The starting design is a 122-residue nanobody with no reliably predicted way of sitting on its target, the bacterial thiamine biosynthesis protein ThiS. All structures and outcomes here are computed predictions, untested by experiment.

Target sequence: MPSVHLTRHLYTFFPHLEGQTIVVEASTAGEVVAALERLAPGIGFYICDERGRLRTHVNIFVGKQMIRDRKGLTDAVAADDEVHILQALSGG

Starting design: QVQLVESGGGLVQAGGSLRLSCAASGFTFSDYIVAWFRRAPGKEREFVAAIRGDTDSTFYTDSVKGRFTISRDHAKNTVSLQMNSLRPEDTAVYYCAARRISSSIPGDMKYWGQGTRVTVSA

Co-folded model of the target and the binder:
Amino acid sequence: MPSVHLTRHLYTFFPHLEGQTIVVEASTAGEVVAALERLAPGIGFYICDERGRLRTHVNIFVGKQMIRDRKGLTDAVAADDEVHILQALSGG
Amino acid sequence: QVQLVESGGGLVQAGGSLRLSCAASGFTFSDYIVAWFRRAPGKEREFVAAIRGDTDSTFYTDSVKGRFTISRDHAKNTVSLQMNSLRPEDTAVYYCAARRISSSIPGDMKYWGQGTRVTVSA
């Protein structure tokens, strides 16, 4: 199961997730976000826009590589991958 | 047929309050998560607040926490956003949206209102 690491800003809204190793059943970036929503209902509002696309200020990395499909979130995620969800504070 | 209708927008001075309301027809809120989004001029639409219809759990973007309160009226099948201590940067069109709680896809906000304008003058 891939592991998920959230930026500190997201822990402001979901403090019970801070300090934990988050592992999910997922094989795409979109499935990672869906799994996070199941674990912490409402977290998806901070990651995706109203059309299901990755928010402009948010980046998802699978390992060291930023995902390529911000619209469909179809990028593959393997069971040994570390997924990082980062928020750029400068509006980026 | 599901419809959402917002009301309660208007012009208010900074420091004032407004209460937005979202009335639903065609479903009850108990199976849905209902959210408010806003779009300020020249900016992207952003999440403001949400409430889960099954647990009444609430969620807020950081900039409104402590000032805005989302709630629902079970008898009237409405969701309200009480906005206190308003600031000029809260000026936006506010949209009510809903999706089923069972959907794990955040962007599957299936139903949208037309929006209500809020203007906060300095």

Residues are numbered sequentially along each chain, without an antibody numbering scheme. Every edit is to the binder, and each step builds on the running best.

## Step 1: Position 108

Problem: Is D108F predicted to bind better, worse or the same as the starting design?

Solution: Better, so it becomes the running best. A pose emerges in which F108, in CDR3, grazes target D49 and E50. With so little contact, the benefit may come from removing a negative charge beside two acidic residues.

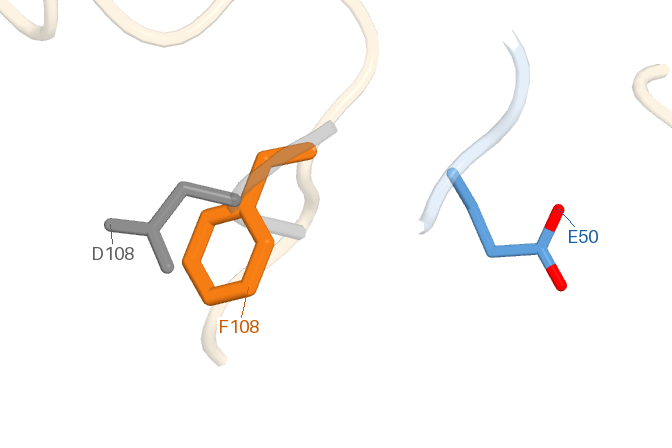
D108F beside target E50, with the old side chain gray, the new one orange and the target blue. Dashes in these pictures mark polar contacts in a single prediction; the discussion ignores those that don't recur across predictions.

## Step 2: Two CDR2 positions

Problem: Would you keep R52Q+F59L or drop it?

Solution: Drop it; predicted binding suffers badly. Binder R52 rests on target P41, and binder F59 on target F14, G42 and Y46. With the smaller replacements, the pose becomes uncertain. Lost packing is a likely cause, though neither edit can be blamed alone.

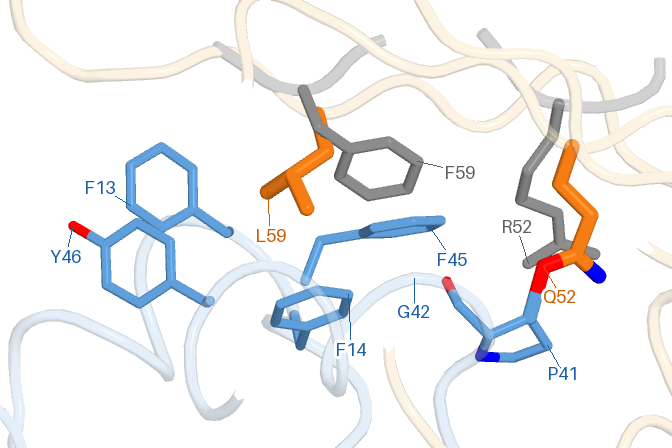
R52Q+F59L with target F13, F14, P41, G42, F45 and Y46.

## Step 3: Glutamates in CDR3

Problem: Does I105E+F108E do anything to predicted binding?

Solution: Yes, it weakens it greatly. Binder I105 has no consistent contact, while F108 brushes target D49 and E50. The variant has no dependable pose, perhaps because negative charge returns beside that acidic pair.

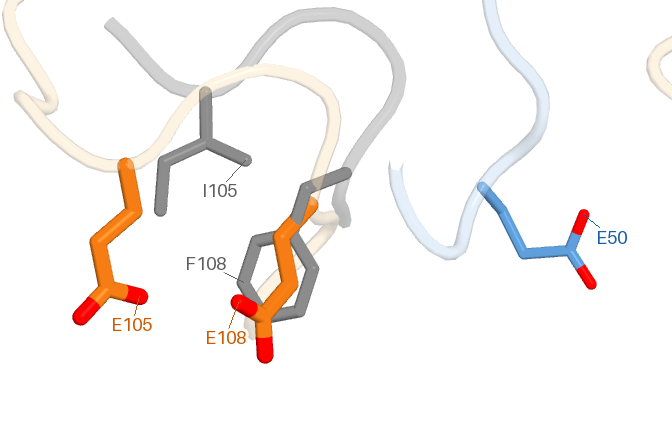
I105E+F108E laid onto the earlier design's pose, with target E50.

## Step 4: Across CDR1 and CDR3

Problem: Is S30R+S104D+F108L predicted to strengthen or weaken binding?

Solution: To weaken it. Binder S30 has no regular partner, S104 lies against target R38, and F108 skims the acidic pair. Aspartate might seem a good match for arginine, yet no clear pose remains to show which edit hurts.

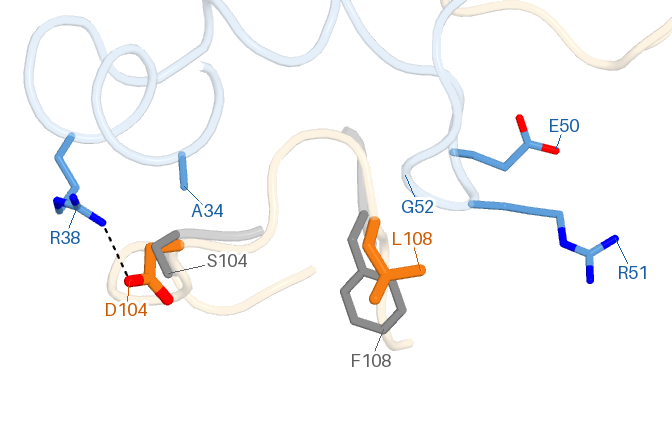
S104D+F108L with target A34, R38, E50, R51 and G52.

## Step 5: An isomer in CDR1

Problem: Does I33L weaken or strengthen modelled binding?

Solution: It weakens it. Binder I33 sits against target F45, and with leucine the placement is uncertain. The two side chains match in size but branch differently, suggesting that shape matters against this ring.

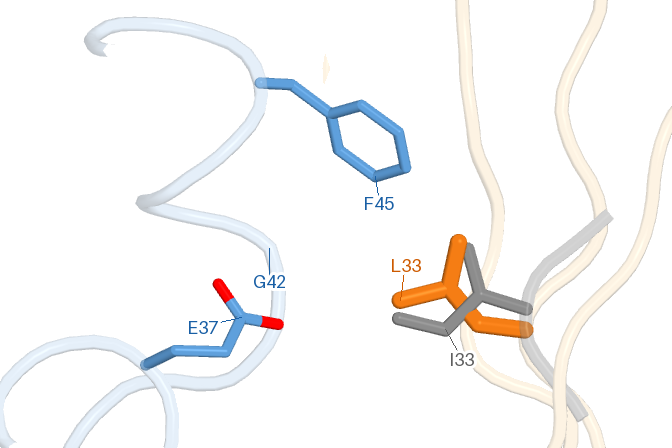
I33L with target E37, G42 and F45.

## Step 6: Rearranging charges

Problem: Is R52E+S104R+F108R expected to bind better, worse or the same as the running best?

Solution: Worse. The original residues meet target P41, R38 and, faintly, the acidic pair; the variant cannot be placed reliably. An arginine beside target R38 could be repelled, but three simultaneous edits leave the cause open.

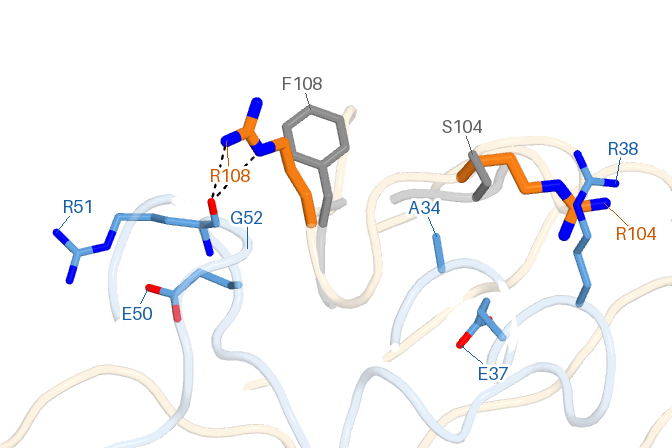
S104R+F108R with target A34, E37, R38, E50, R51 and G52.

## Step 7: Positions 57 and 107

Problem: Would you keep S57I+G107A or drop it?

Solution: Keep it; predicted binding improves, and both edits carry forward. Binder G107 only skims target G44, F45, C48, D49 and E50, whereas A107 settles against F45, C48 and D49. Binder A35 loses contact with target F45. The added methyl plausibly fills a small gap, since position 57 has no lasting contact before or after, but the edits are not separated.

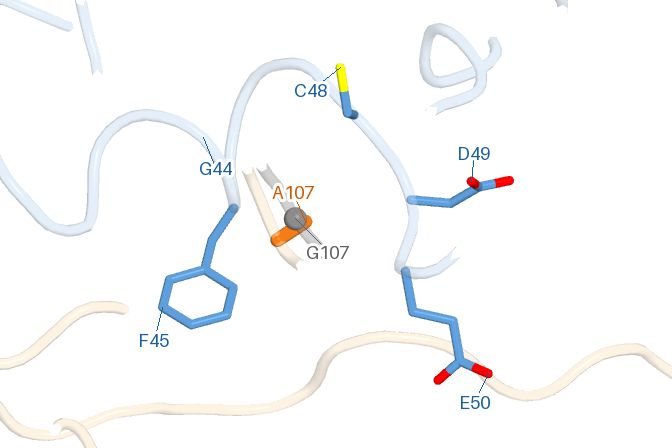
G107A with target G44, F45, C48, D49 and E50.

## Step 8: Hydrophobic exchanges

Problem: Does I101L+F108W change predicted binding at all?

Solution: Not really, so the running best stays. Binder L101 touches target P41 more lightly than isoleucine does, W108 grazes target E50 just as phenylalanine does, and binder P106 gains contact with target C48. These small shifts may cancel.

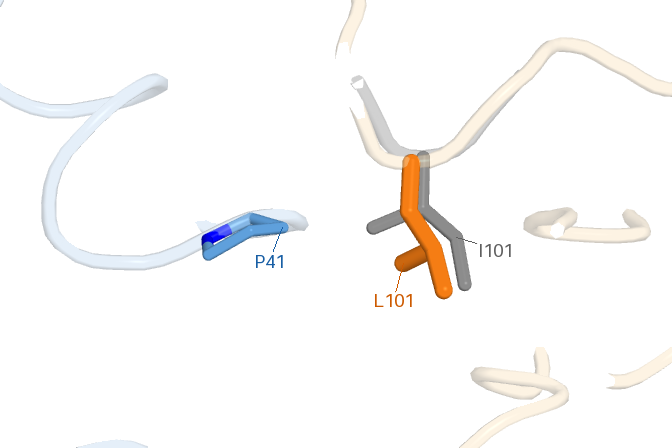
I101L with target P41.

## Step 9: Positions 104 and 106

Problem: Is S104H+P106V predicted to strengthen or weaken binding?

Solution: To weaken it sharply. Binder position 104 loses target R38, and position 106 trades packing against target V33 and A34 for a glancing touch on G52. Target F45 loses binder A107 and gains A35, while binder D62 hydrogen-bonds to target H9. The binder appears to shift, possibly because proline no longer constrains CDR3.

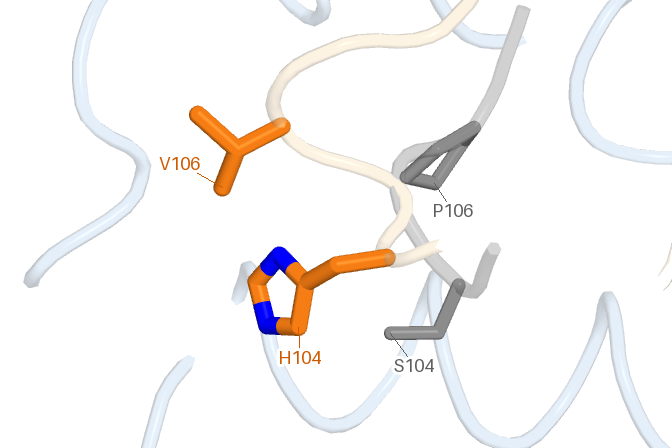
S104H+P106V with the old binder laid onto the new pose and no target residue near enough to draw.

## Step 10: Rings in CDR3

Problem: Does I101Y+A107H weaken or strengthen computed binding?

Solution: It weakens it. Binder Y101 retains target P41. H107 keeps target F45 and D49, exchanges C48 for E50, and hydrogen-bonds to the D49 backbone. The framework gains a salt bridge and a hydrogen bond, but binder F37 loses target F45 and E50, and binder E46 approaches the like-charged E50. Those costs may outweigh the new bonds.

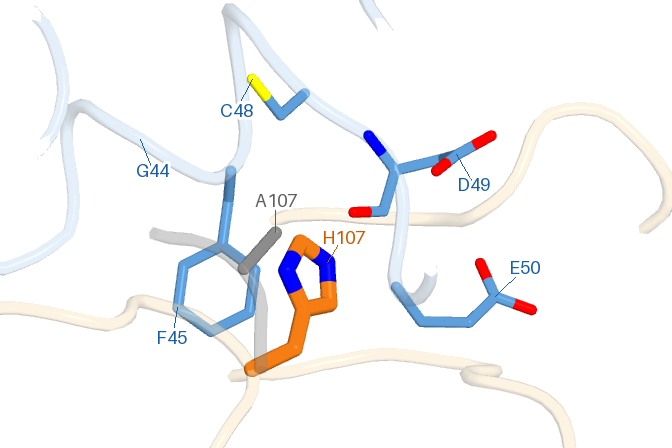
A107H with target G44, F45, C48, D49 and E50.

## Step 11: Three CDR3 positions

Problem: Is S103D+I105R+F108W predicted to bind better, worse or the same as the running best?

Solution: Better, and all three edits carry forward. Their own contacts hardly change: position 103 brushes target E37, 108 brushes target E50, and 105 has no stable partner. Binder P106, however, gains target G44 and C48 while leaving A34. The loop may seat better, but the contacts single out no edit.

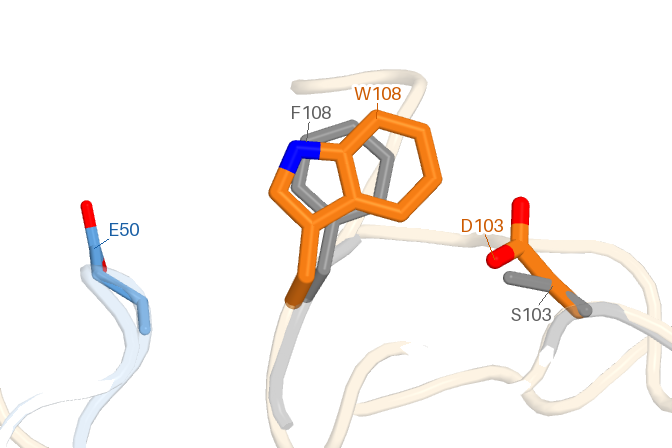
S103D+F108W with target E50.

## Step 12: A pair of lysines

Problem: Would you keep P106K+M109K or drop it?

Solution: Drop it; expected binding falls steeply. Binder P106 nestles against target V33, G44 and C48, and binder M109 against target F45. With the lysines, no trustworthy pose remains, probably because burying charges on this largely nonpolar surface is costly.

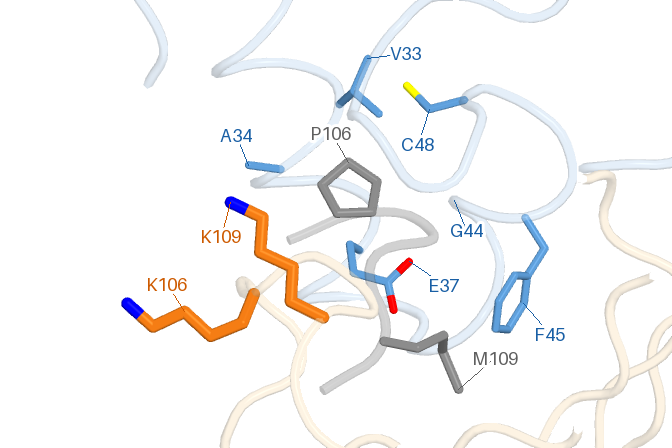
P106K+M109K laid onto the earlier design's pose, with target V33, A34, E37, G44, F45 and C48.

## Step 13: Revisiting position 108

Problem: Does W108E do anything to modelled binding?

Solution: Yes, it weakens it. Either side chain only grazes target E50, but with glutamate, binder P106 loses target C48. This single edit supports the inference from the first step that negative charge is unwelcome beside the target's acidic loop.

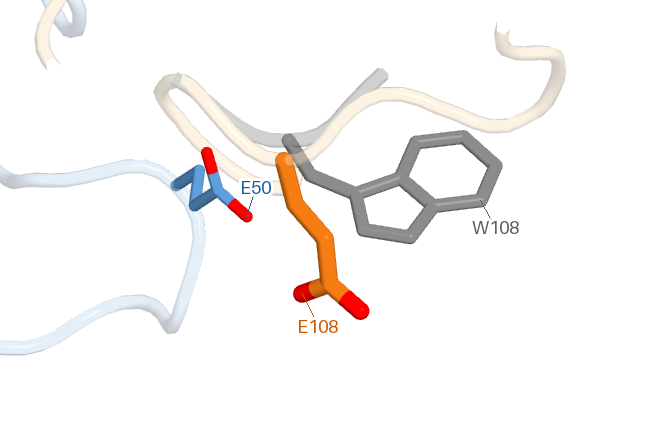
W108E with target E50.

## Step 14: Positions 50 and 104

Problem: Is A50V+S104N predicted to strengthen or weaken binding?

Solution: To weaken it greatly. Binder V50 still meets target F45, and N104 still meets target R38. Elsewhere, binder F47, I57 and P106 gain contacts, but binder R45 loses its packing against target E50, and binder F59 leaves target G42. The extra bulk may nudge a close fit out of register.

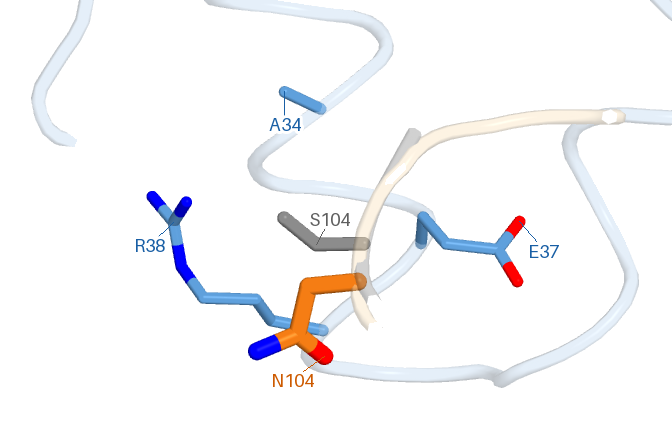
S104N with target A34, E37 and R38.

## Step 15: Across CDR2 and CDR3

Problem: Does A50M+F59N+S104L weaken or strengthen predicted binding?

Solution: It weakens it severely. Binder A50 contacts target F45, F59 covers target G42 and Y46, and S104 meets target R38; afterward, the pose is unresolved. Crowding at the two small positions and loss of the aromatic ring could each contribute.

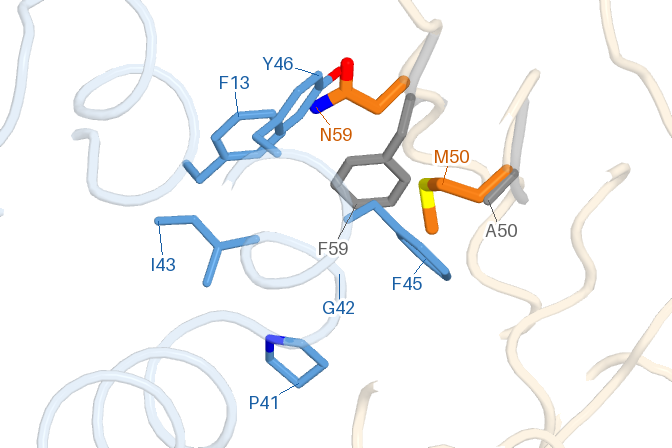
A50M+F59N laid onto the earlier design's pose, with target F13, P41, G42, I43, F45 and Y46.

## Step 16: Arginine at 106

Problem: Is P106R expected to bind better, worse or the same as the running best?

Solution: Far worse. Arginine keeps target V33 and C48, leaves G44, and reaches G30, G52 and L73, hydrogen-bonding to the G52 backbone. Yet packing is lost between binder A107 and target D49, and between binder R45 and target E50, while binder R39 nears the like-charged target R51. Proline's compact rigidity seems worth more than extra reach.

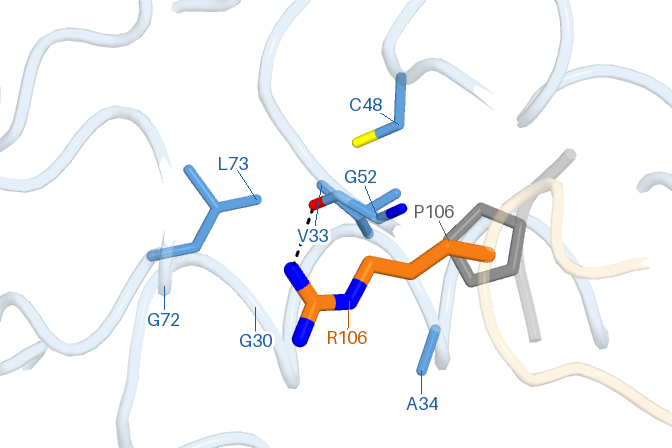
P106R with target G30, V33, A34, C48, G52, G72 and L73.

## Step 17: Positions 105 and 107

Problem: Would you keep R105E+A107G or drop it?

Solution: Drop it; computed binding suffers heavily. Glycine reduces alanine's snug fit against target F45, C48 and D49 to light touches. That agrees with a useful methyl at 107, although E105, still without a regular contact, may add longer-range repulsion from the target's acidic residues.

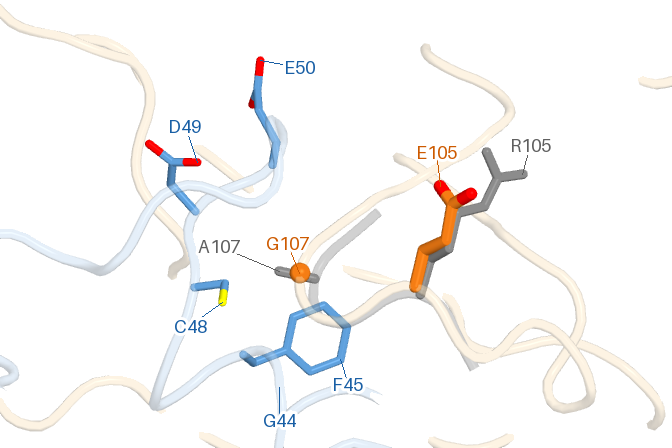
R105E+A107G with target G44, F45, C48, D49 and E50.

## Step 18: Tyrosine at 107

Problem: Does A107Y affect predicted binding at all?

Solution: Yes, it weakens it greatly. Tyrosine keeps alanine's partners, adds target E50 and hydrogen-bonds to the target C48 backbone. However, binder F37 loses target F45, and binder E44 loses its salt bridge to target R53, though it also escapes the like-charged D49. The large ring probably pushes the framework away.

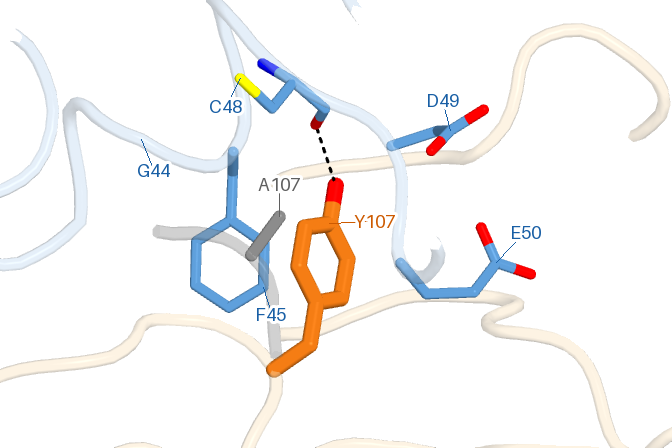
A107Y with target G44, F45, C48, D49 and E50.

## Step 19: Positions 52 and 108

Problem: Is R52S+W108E predicted to strengthen or weaken binding?

Solution: To weaken it sharply. Binder R52 leans on target P41 and W108 skims target E50, whereas the variant has no convincing pose. W108E alone costs less, suggesting that shortening R52 does additional harm.

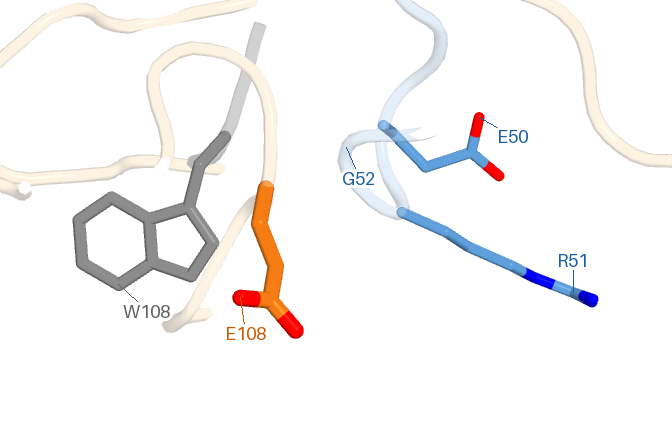
W108E with target E50, R51 and G52.

## What the target wants

The overall best is the design from step 11, carrying S57I+S103D+I105R+G107A+D108W. It is predicted to bind far better than the start, with a confidently modelled interface.

Final design: QVQLVESGGGLVQAGGSLRLSCAASGFTFSDYIVAWFRRAPGKEREFVAAIRGDTDITFYTDSVKGRFTISRDHAKNTVSLQMNSLRPEDTAVYYCAARRISDSRPAWMKYWGQGTRVTVSA

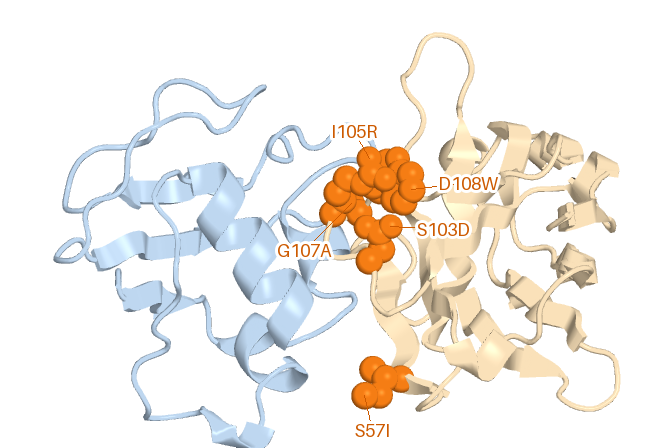
The whole final complex, with the target pale blue, the binder pale orange and side chains that differ from the start as orange spheres.

The predictions favor a nonpolar cradle around target F45, built from binder I33, F37, F47, A50, A107 and M109. Beside it, binder R52 and I101 lie against target P41, aromatic F59 covers target G42 and Y46, and P106 fits against target V33, G44 and C48.

Polar contacts complete the modelled interface, although no edit tests them directly. Binder E44, R45 and R99 form salt bridges with target R53, E50 and E37, respectively, while the binder's Y60 backbone and T61 hydrogen-bond to target Y46 and R55.

The clearest preferences are isoleucine at binder position 33, proline at 106, alanine at 107 and an aromatic rather than acidic residue at 108. Combined edits suggest, less firmly, keeping A50 and S104 small and retaining R52, F59 and M109. The predictions argue against charges on the nonpolar patch, acids at 108 beside target D49 and E50, and bulky replacements that gain local contacts while disturbing the framework's fit.